The target is an archaeal ACT domain-containing protein, of which the sequence here may be a single domain. Its site takes in a helix, the edge of a β-sheet and nearby loops.

Target sequence: MKTVTIVSDDKIGVLADISYILSKAKINIESINADVVSGKGIITLSLSDAEKGKEVLESAGFNVEEINSVVVKLDDKPGELNKVTAALSKEDVSIKNVHMVSKDGKNTVLSLVVDNPRKAAMILKDRLITKESVY

Starting design, a 66-residue minibinder: SRLTSLSLRLKSENNSDQLDKIFKAMKDYYENPDDEKAREFFLKVLFGLSPEEQEFFEQLMEMFFQ

Here is the predicted structure of the unmutated complex.
């Protein structure tokens, strides 16, 4: 299962626009996960064609995270990122990229590109923004 | 810290027109909360959905109206 994640200040409006754009491109949305952190909408979609979905959404001006990025929420405390990286390393999951999606003094939201997204989601399930992670 | 997350797994394929309709109705109502026609149209579309879908979109509206 492949997912795309969009982060936007416009929460409801972006969902309507994304749905319209994907419908016109004939891309089915298989699941929707929506979260609001610090006034930002974080939308993760499972798509029938995630590569094309990412392409059309980026062409429309949306900021789209890497396909199958694992999106986690950390308390904004020293050592929280190290706990995540240690947990993944212990289970032989390699982090290819880390992108800070949002930071508000209470929480930091990270998008992680990993070599095994399903395993990473299982290891980090208590921190996931996405509830419908399919194992 | 505050984490609010909603998930919906869609059961039928080719539901894009229905999703576009409900998201557009939801946006119109959210942006025009005093517009009785916007509210009525959103509710009409909402109640045409499955119970699981209704719950998701109701909770999504509550999340954004906080």
């Amino acid at each position: 299962m492949k997912t795309v994640t969009i982060v936007s200040d416009d929460k409801i409006g972006v969902l309507a626009d994304i749905s319209y754009i994907l419908s016109k491109a004939k891309i089915n949305i298989e699941s929707i996960n929506a979260d609001v952190v610090s006034g930002k909408g974080i939308i993760t979609l499972s798509l029938s064609d995630a590569e094309k979905g990412k392409e059309v959404l980026e062409s429309a001006g949306f900021n789209v995270e890497e396909i199958n990025s694992v999106v986690v929420k950390l308390d904004d405390k020293p050592g929280e990122l190290n706990k995540v990286t240690a947990a993944l390393s212990k289970e032989d999951v390699s982090i290819k990229n880390v992108h800070m999606v949002s930071k508000d003094g209470k929480n930091t939201v990270l998008s992680l590109v990993v070599d095994n997204p399903r395993k990473a989601a299982m290891i980090l399930k208590d921190r996931l923004i996405t509830k419908e992670s399919v194992y | 810290s505050r984490l609010t997350s909603l998930s919906l797994r869609l059961k039928s394929e080719n539901n894009s027109d229905q999703l576009d309709k409900i998201f557009k109705a939801m946006k119109d109502y959210y942006e025009n909360p005093d517009d009785e026609k916007a509210r009525e149209f959103f509710l009409k579309v909402l109640f045409g959905l499955s119970p699981e879908e209704q719950e998701f979109f109701e909770q999504l509206m509550e999340m954004f109206f906080q």

The binder lays a strand alongside target E30–V36, sets its first helix against target G13–S23 and brings its third helix over the adjoining surface. All structures and outcomes here are computed, and none has been checked by experiment. Mutations always refer to the binder.

## Design 1: S7A, L8Y, F23L

Binder S7 rests against target E132, L8 pairs its backbone with target I32, and F23 covers target L15, A16, S19 and I32. With all three mutated, the design underperforms the starting one in silico and cannot be placed reliably. Leucine may leave the mostly hydrophobic patch under position 23 underfilled, though either strand mutation could also be responsible.

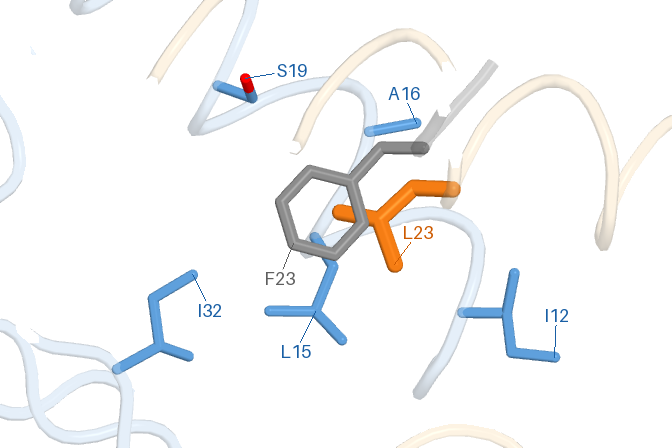
F23L laid onto the earlier design's pose near target I12, L15, A16, S19 and I32, with the old side chain gray, the new one orange and target residues blue. In every panel, a dashed line is a polar contact in that particular model; only those that persist from model to model count as bonds in the text.

## Design 2: R9K, S16A, F56R

In the starting design, R9 grazes target E30, S31 and E132, S16 hydrogen-bonds to target S23, and F56 leans on target I32. The variant underperforms by a wide margin, and its binding mode is uncertain. Losing a hydroxyl and putting a charge beside an isoleucine are both plausible costs.

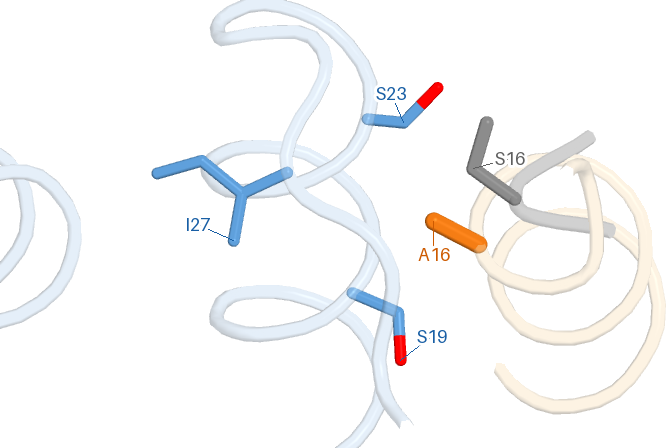
S16A with target S19, S23 and I27.

## Design 3: S7F, N14S, K27I

These mutations replace binder S7, next to target E132; N14, whose backbone bonds to target N28; and K27, which lies over target G13 and A16. The result falls far below the starting design in silico. No dependable placement emerges, so contacts cannot show which mutation matters.

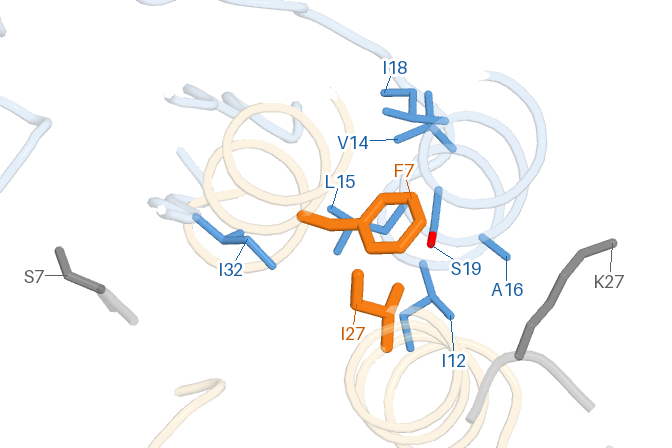
K27I and S7F laid onto the earlier design's pose, with target residues including I12, L15, A16 and I32.

## Design 4: N14D

Binder N14 hydrogen-bonds through its backbone to target N28. Changing it alone to aspartate leaves the design about level with the starting one. D14 only brushes target N28, which suggests that this bond is dispensable at this stage. The asparagine stays.

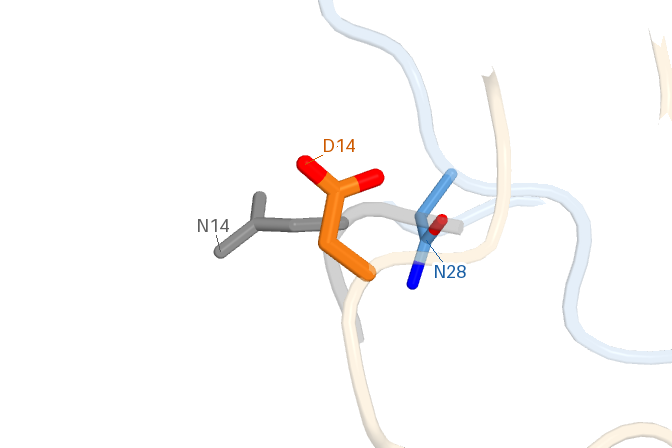
N14D beside target N28.

## Design 5: S7Y

Binder S7, the strand residue touching target E132, becomes tyrosine. This single mutation greatly underperforms in silico, leaving no trustworthy model of the complex. A large ring may not fit beside the paired strands, which could also account for design 3 with its S7F.

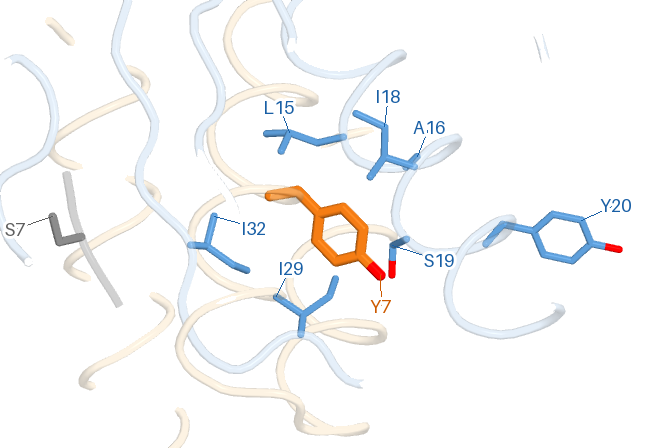
S7Y laid onto the earlier design's pose, with target residues including L15, S19, I29 and I32.

## Design 6: L6V, F23Y

The backbone of binder L6 bonds to target N33 and A34, while F23 sits on target L15, A16, S19 and I32. The pair underperforms the starting design, and the prediction settles on no clear arrangement. Burying a tyrosine hydroxyl may be costly, but the valine's part is untested.

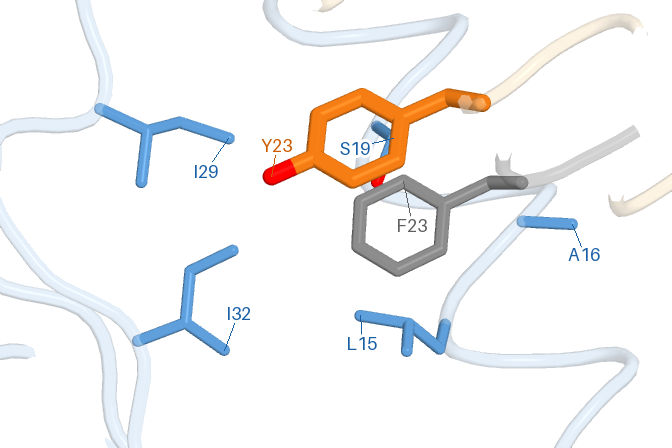
F23Y with target L15, A16, S19, I29 and I32.

## Design 7: L3H

Binder L3, in the N-terminal loop, makes only glancing contact with target K73, L128 and I129. Histidine here outperforms the starting design by a large margin in silico, making this the best design so far.

H3 itself just skims target K73, so its own contacts do not explain the gain. Elsewhere, binder S7 meets target K131, S16 bonds to the backbone of target I27 and F64 reaches target A34, while M26 leaves target I12. Replacing a poorly buried leucine may let the binder settle differently.

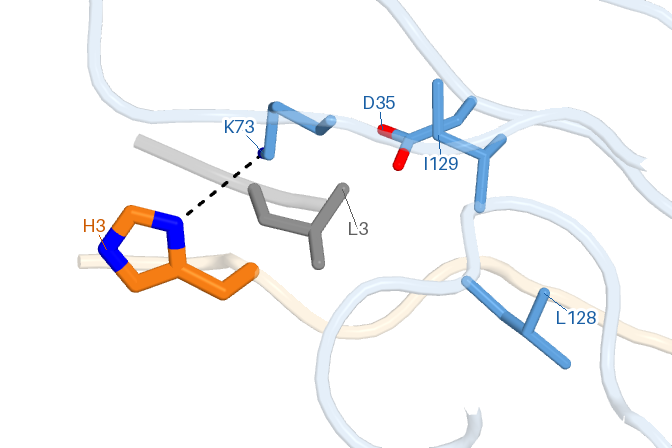
L3H with target D35, K73, L128 and I129.

## Design 8: N15T, D17E, L60I

Binder N15 hydrogen-bonds to target N28 and the backbone of target I29, D17 bonds to target S23, and L60 touches target L15. Together the mutations outperform the best design so far, and all three are carried forward.

T15 keeps the old bonds and adds a side-chain bond to target N28. E17 largely lets go of target S23, and I60 stays on target L15. Binder S16 and F64 gain target L22 and V14 respectively, while L10 and L19 lose target I32. Threonine suits the start of a helix and may steady this polar junction, although its effect is not isolated.

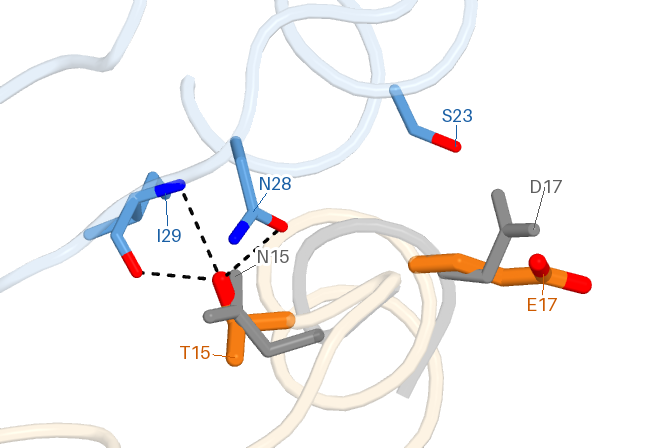
N15T and D17E with target S23, N28 and I29.

## Design 9: D20F, K44R

Binder D20 lies against target S19 and Y20, and K44 has no lasting contact with the target. In silico, the variant is on a par with the best design so far and is not kept. F20 extends the contact to target A16 without evident benefit, and R44 remains off the interface.

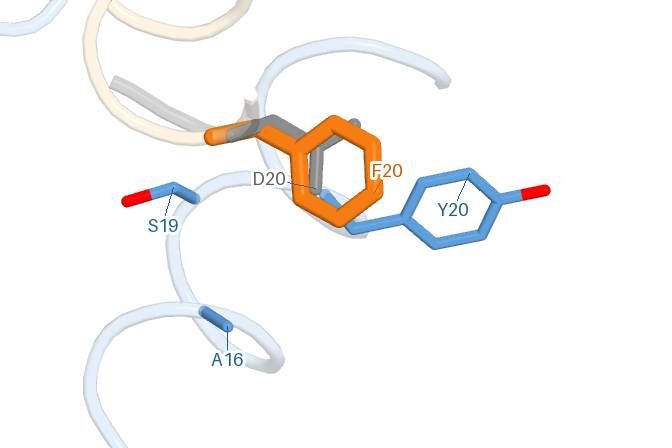
D20F with target A16, S19 and Y20.

## Design 10: R2K, H3L

In the best design so far, R2 forms a salt bridge with target D126 and H3 rests on target K131. Mutating both underperforms heavily. K2 loses the salt bridge and merely grazes target K73, L3 lies against that same lysine, and binder S5 loses a bond to target N33. Restoring leucine probably undoes the gain of design 7, and the missing salt bridge may add to the cost.

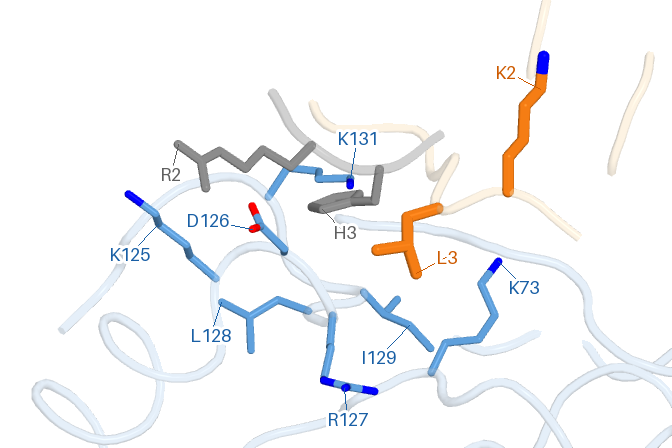
H3L and R2K with target residues including K73, D126 and K131.

## Design 11: L6A

Binder L6 pairs with target A34, backbone to backbone. Trimming it to alanine underperforms the best design so far in silico. The pairing survives, but binder S5 loses its bonds to target N33 and I129, and F64 loses target V14. New contacts from binder S7, K27 and M63 evidently do not compensate. The leucine may help position the neighboring residues in this design.

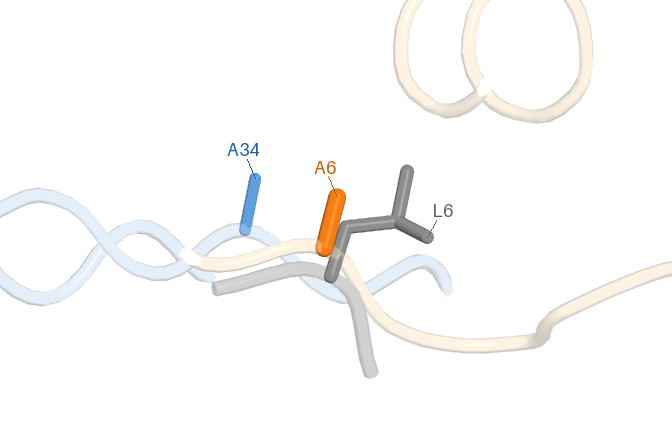
L6A beside target A34.

## Design 12: S12G, D20F

Binder S12 is only loosely in touch with target N28, and D20 sits against target S19 and Y20. This combination outperforms the best design so far and takes its place.

The backbone of G12 now bonds to target N28, F20 spreads over target A16, S19 and Y20, and binder S16 gains a bond to the backbone of target S23. Glycine's flexibility may let the loop turn toward the target. Since D20F brought no gain in design 9, S12G or the combination is the likelier cause.

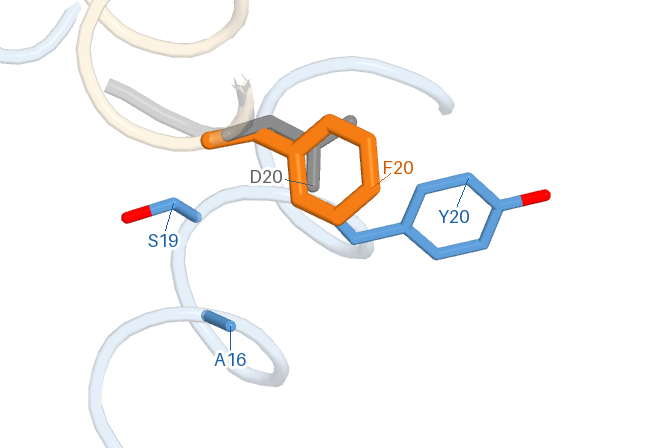
D20F against target A16, S19 and Y20.

## Design 13: L8Q, F20W

Binder L8 pairs with the backbone of target I32, and F20 covers target A16, S19 and Y20. The mutated design roughly matches the best design so far, which is retained. Q8 and W20 preserve those contacts, as might be expected of a backbone interaction and an exchange of aromatic rings.

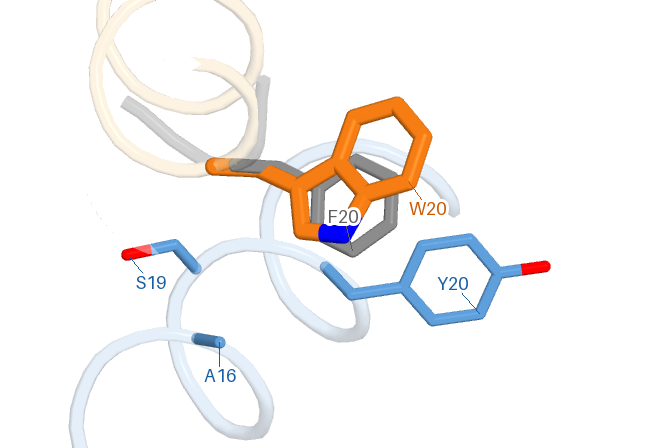
F20W with target A16, S19 and Y20.

## Design 14: Y30M, F64M

Binder Y30 touches target I12, while F64 nestles among target K11, V14, L15, A34, D35, V36, G41 and I43. With methionine at both positions, the design underperforms in silico.

M30 holds no consistent contact, and M64 only brushes target S8, D10, G41 and I43. The binder's N-terminus also shifts, with S1, H3 and T4 finding new partners as S5 leaves target D35 and I129. Losing the rings probably loosens the hold on this end of the site.

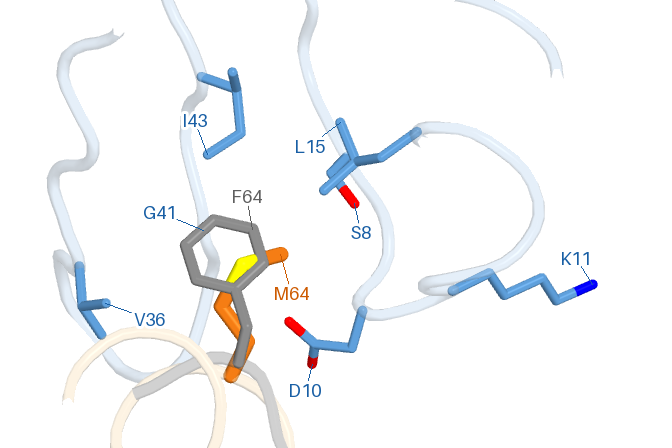
F64M with target residues including S8, D10, G41 and I43.

## Design 15: F64M

Here binder F64, in its pocket between the target's helix and sheet, is mutated alone. The design sharply underperforms the best design so far. M64 reaches only target K11 and I12, and binder S5 again loses target I129, although T4 and S5 form new bonds to target V36 and D35. A flexible chain seems a poor substitute for a flat ring in this pocket. The contacts do not explain why design 14 suffers less.

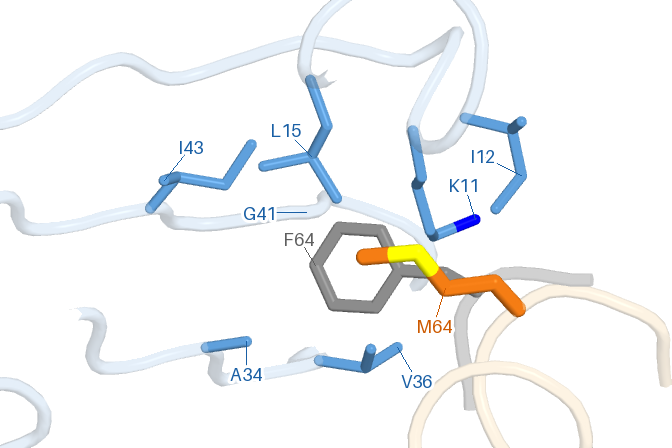
F64M with target residues including K11, I12, L15 and V36.

## Design 16: S5V, F64V

Binder S5 touches target D35 and I129 and bonds to the latter's backbone, while F64 fills the pocket lined by target V14, L15 and V36. Valine at both positions underperforms by a long way in silico.

V5 has no hydroxyl and just skims target A34 and D35, and V64 touches only target I12. Binder M26 replaces Y30 on target I12, and I60 comes off target L15. As with methionine, hydrophobicity alone appears insufficient at position 64, though S5V may share the blame.

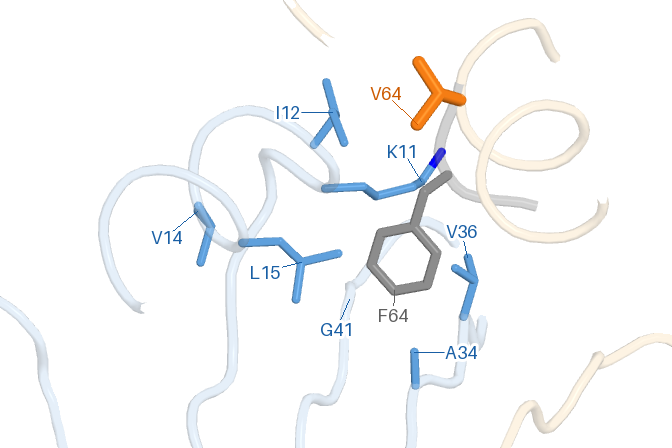
F64V with target residues including I12, V14, L15 and V36.

## Design 17: T15N, E17D, K27S

Binder T15 bonds to target N28 and I29, E17 lightly touches target S23, and K27 lies on target G13. Reverting the first two and shortening the third greatly underperforms the best design so far.

N15 and D17 keep much the same contacts, while S27 only grazes target I12 and G13. Binder N14 loses its bond to target N28, S16 trades a bond to target S23 for one to I29, and I60 leaves target L15. The first helix may be seated differently, but no single mutation can be blamed.

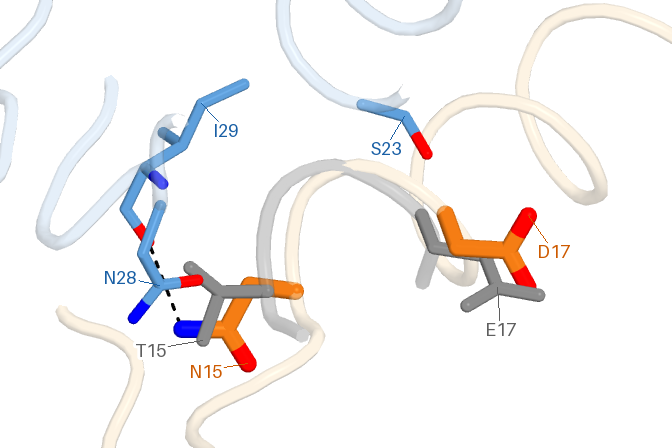
T15N and E17D with target S23, N28 and I29.

## Design 18: H3P, L6A, F41N

Neither H3 nor F41 touches the target consistently in the best design so far, and L6 pairs with target A34. The three mutations make little difference in silico and are not adopted. P3 rests against target D126, R127 and L128, A6 keeps the pairing, and N41 stays clear. Proline's new contacts may offset the cost of L6A seen in design 11, or that cost may depend on the background.

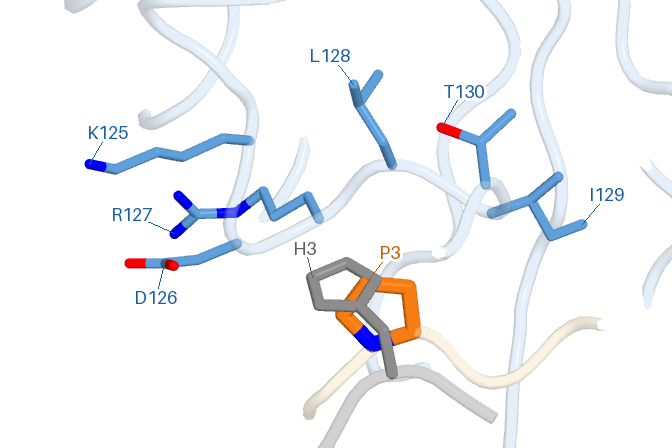
H3P with target residues including D126, R127 and L128.

## Design 19: E13S, S16M

Binder E13 brushes target N28. Binder S16 tucks against target L22, S23 and I29, bonding to the backbones of target S23 and I27. The variant underperforms the best design so far by a large margin.

S13 remains peripheral. M16 touches more of the target but loses the serine's hydrogen bonds, and binder G12, N14 and T15 all lose their bonds to target N28. Methionine's bulk probably pries this junction open, although E13S is not tested separately.

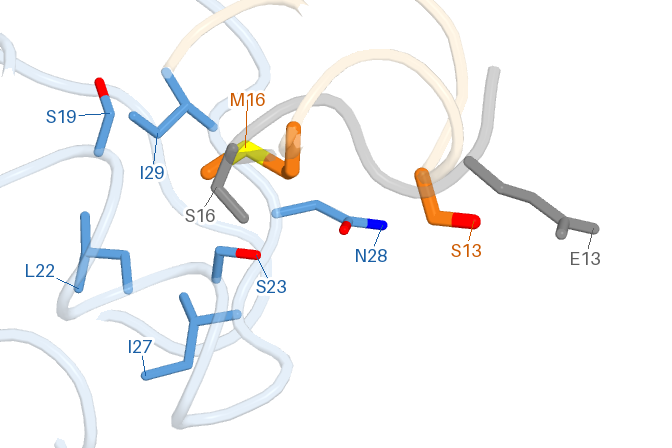
S16M and E13S with target S19, L22, S23, I27, N28 and I29.

## What the predictions favor

The best design overall is design 12, which carries L3H, S12G, N15T, D17E, D20F and L60I. It far outperforms the starting design in silico, and its interface is modelled with confidence.

Final sequence: SRHTSLSLRLKGENTSEQLFKIFKAMKDYYENPDDEKAREFFLKVLFGLSPEEQEFFEQIMEMFFQ

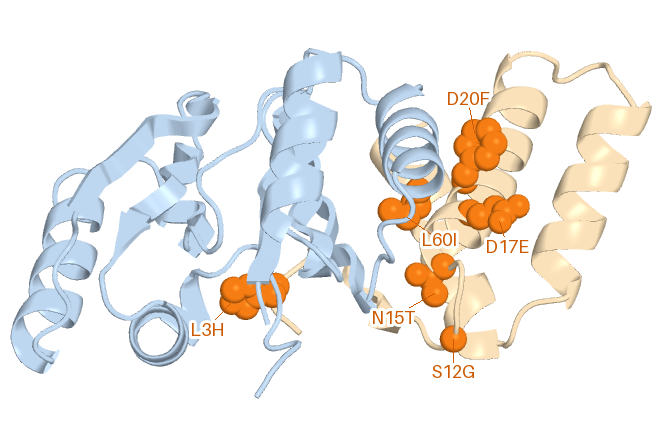
The final complex, with the target pale blue, the binder pale orange and side chains that differ from the start as orange spheres.

The predictions favor a strand whose backbone pairs with target A34, I32 and E30 through binder positions 6, 8 and 10. Beside it, binder S5 bonds to target I129, and position 7 is best kept small. Position 8 can accept glutamine.

At the start of the first helix, they favor a compact polar junction, with binder G12, N14 and T15 bonding to target N28 and a small hydroxyl side chain at 16 reaching the target's backbone.

Hydrophobic packing supplies the rest. The clearest preference is for phenylalanine at binder 64, between the target's helix and sheet. Binder F23, Y30, F56 and I60 cover target I12, L15, A16 and I32, though none is tested alone, and position 20 accommodates either phenylalanine or tryptophan.

The changes to avoid are leucine at binder 3, an aromatic ring at 7 and smaller or flexible replacements at 64, and probably also loss of the serine at 16.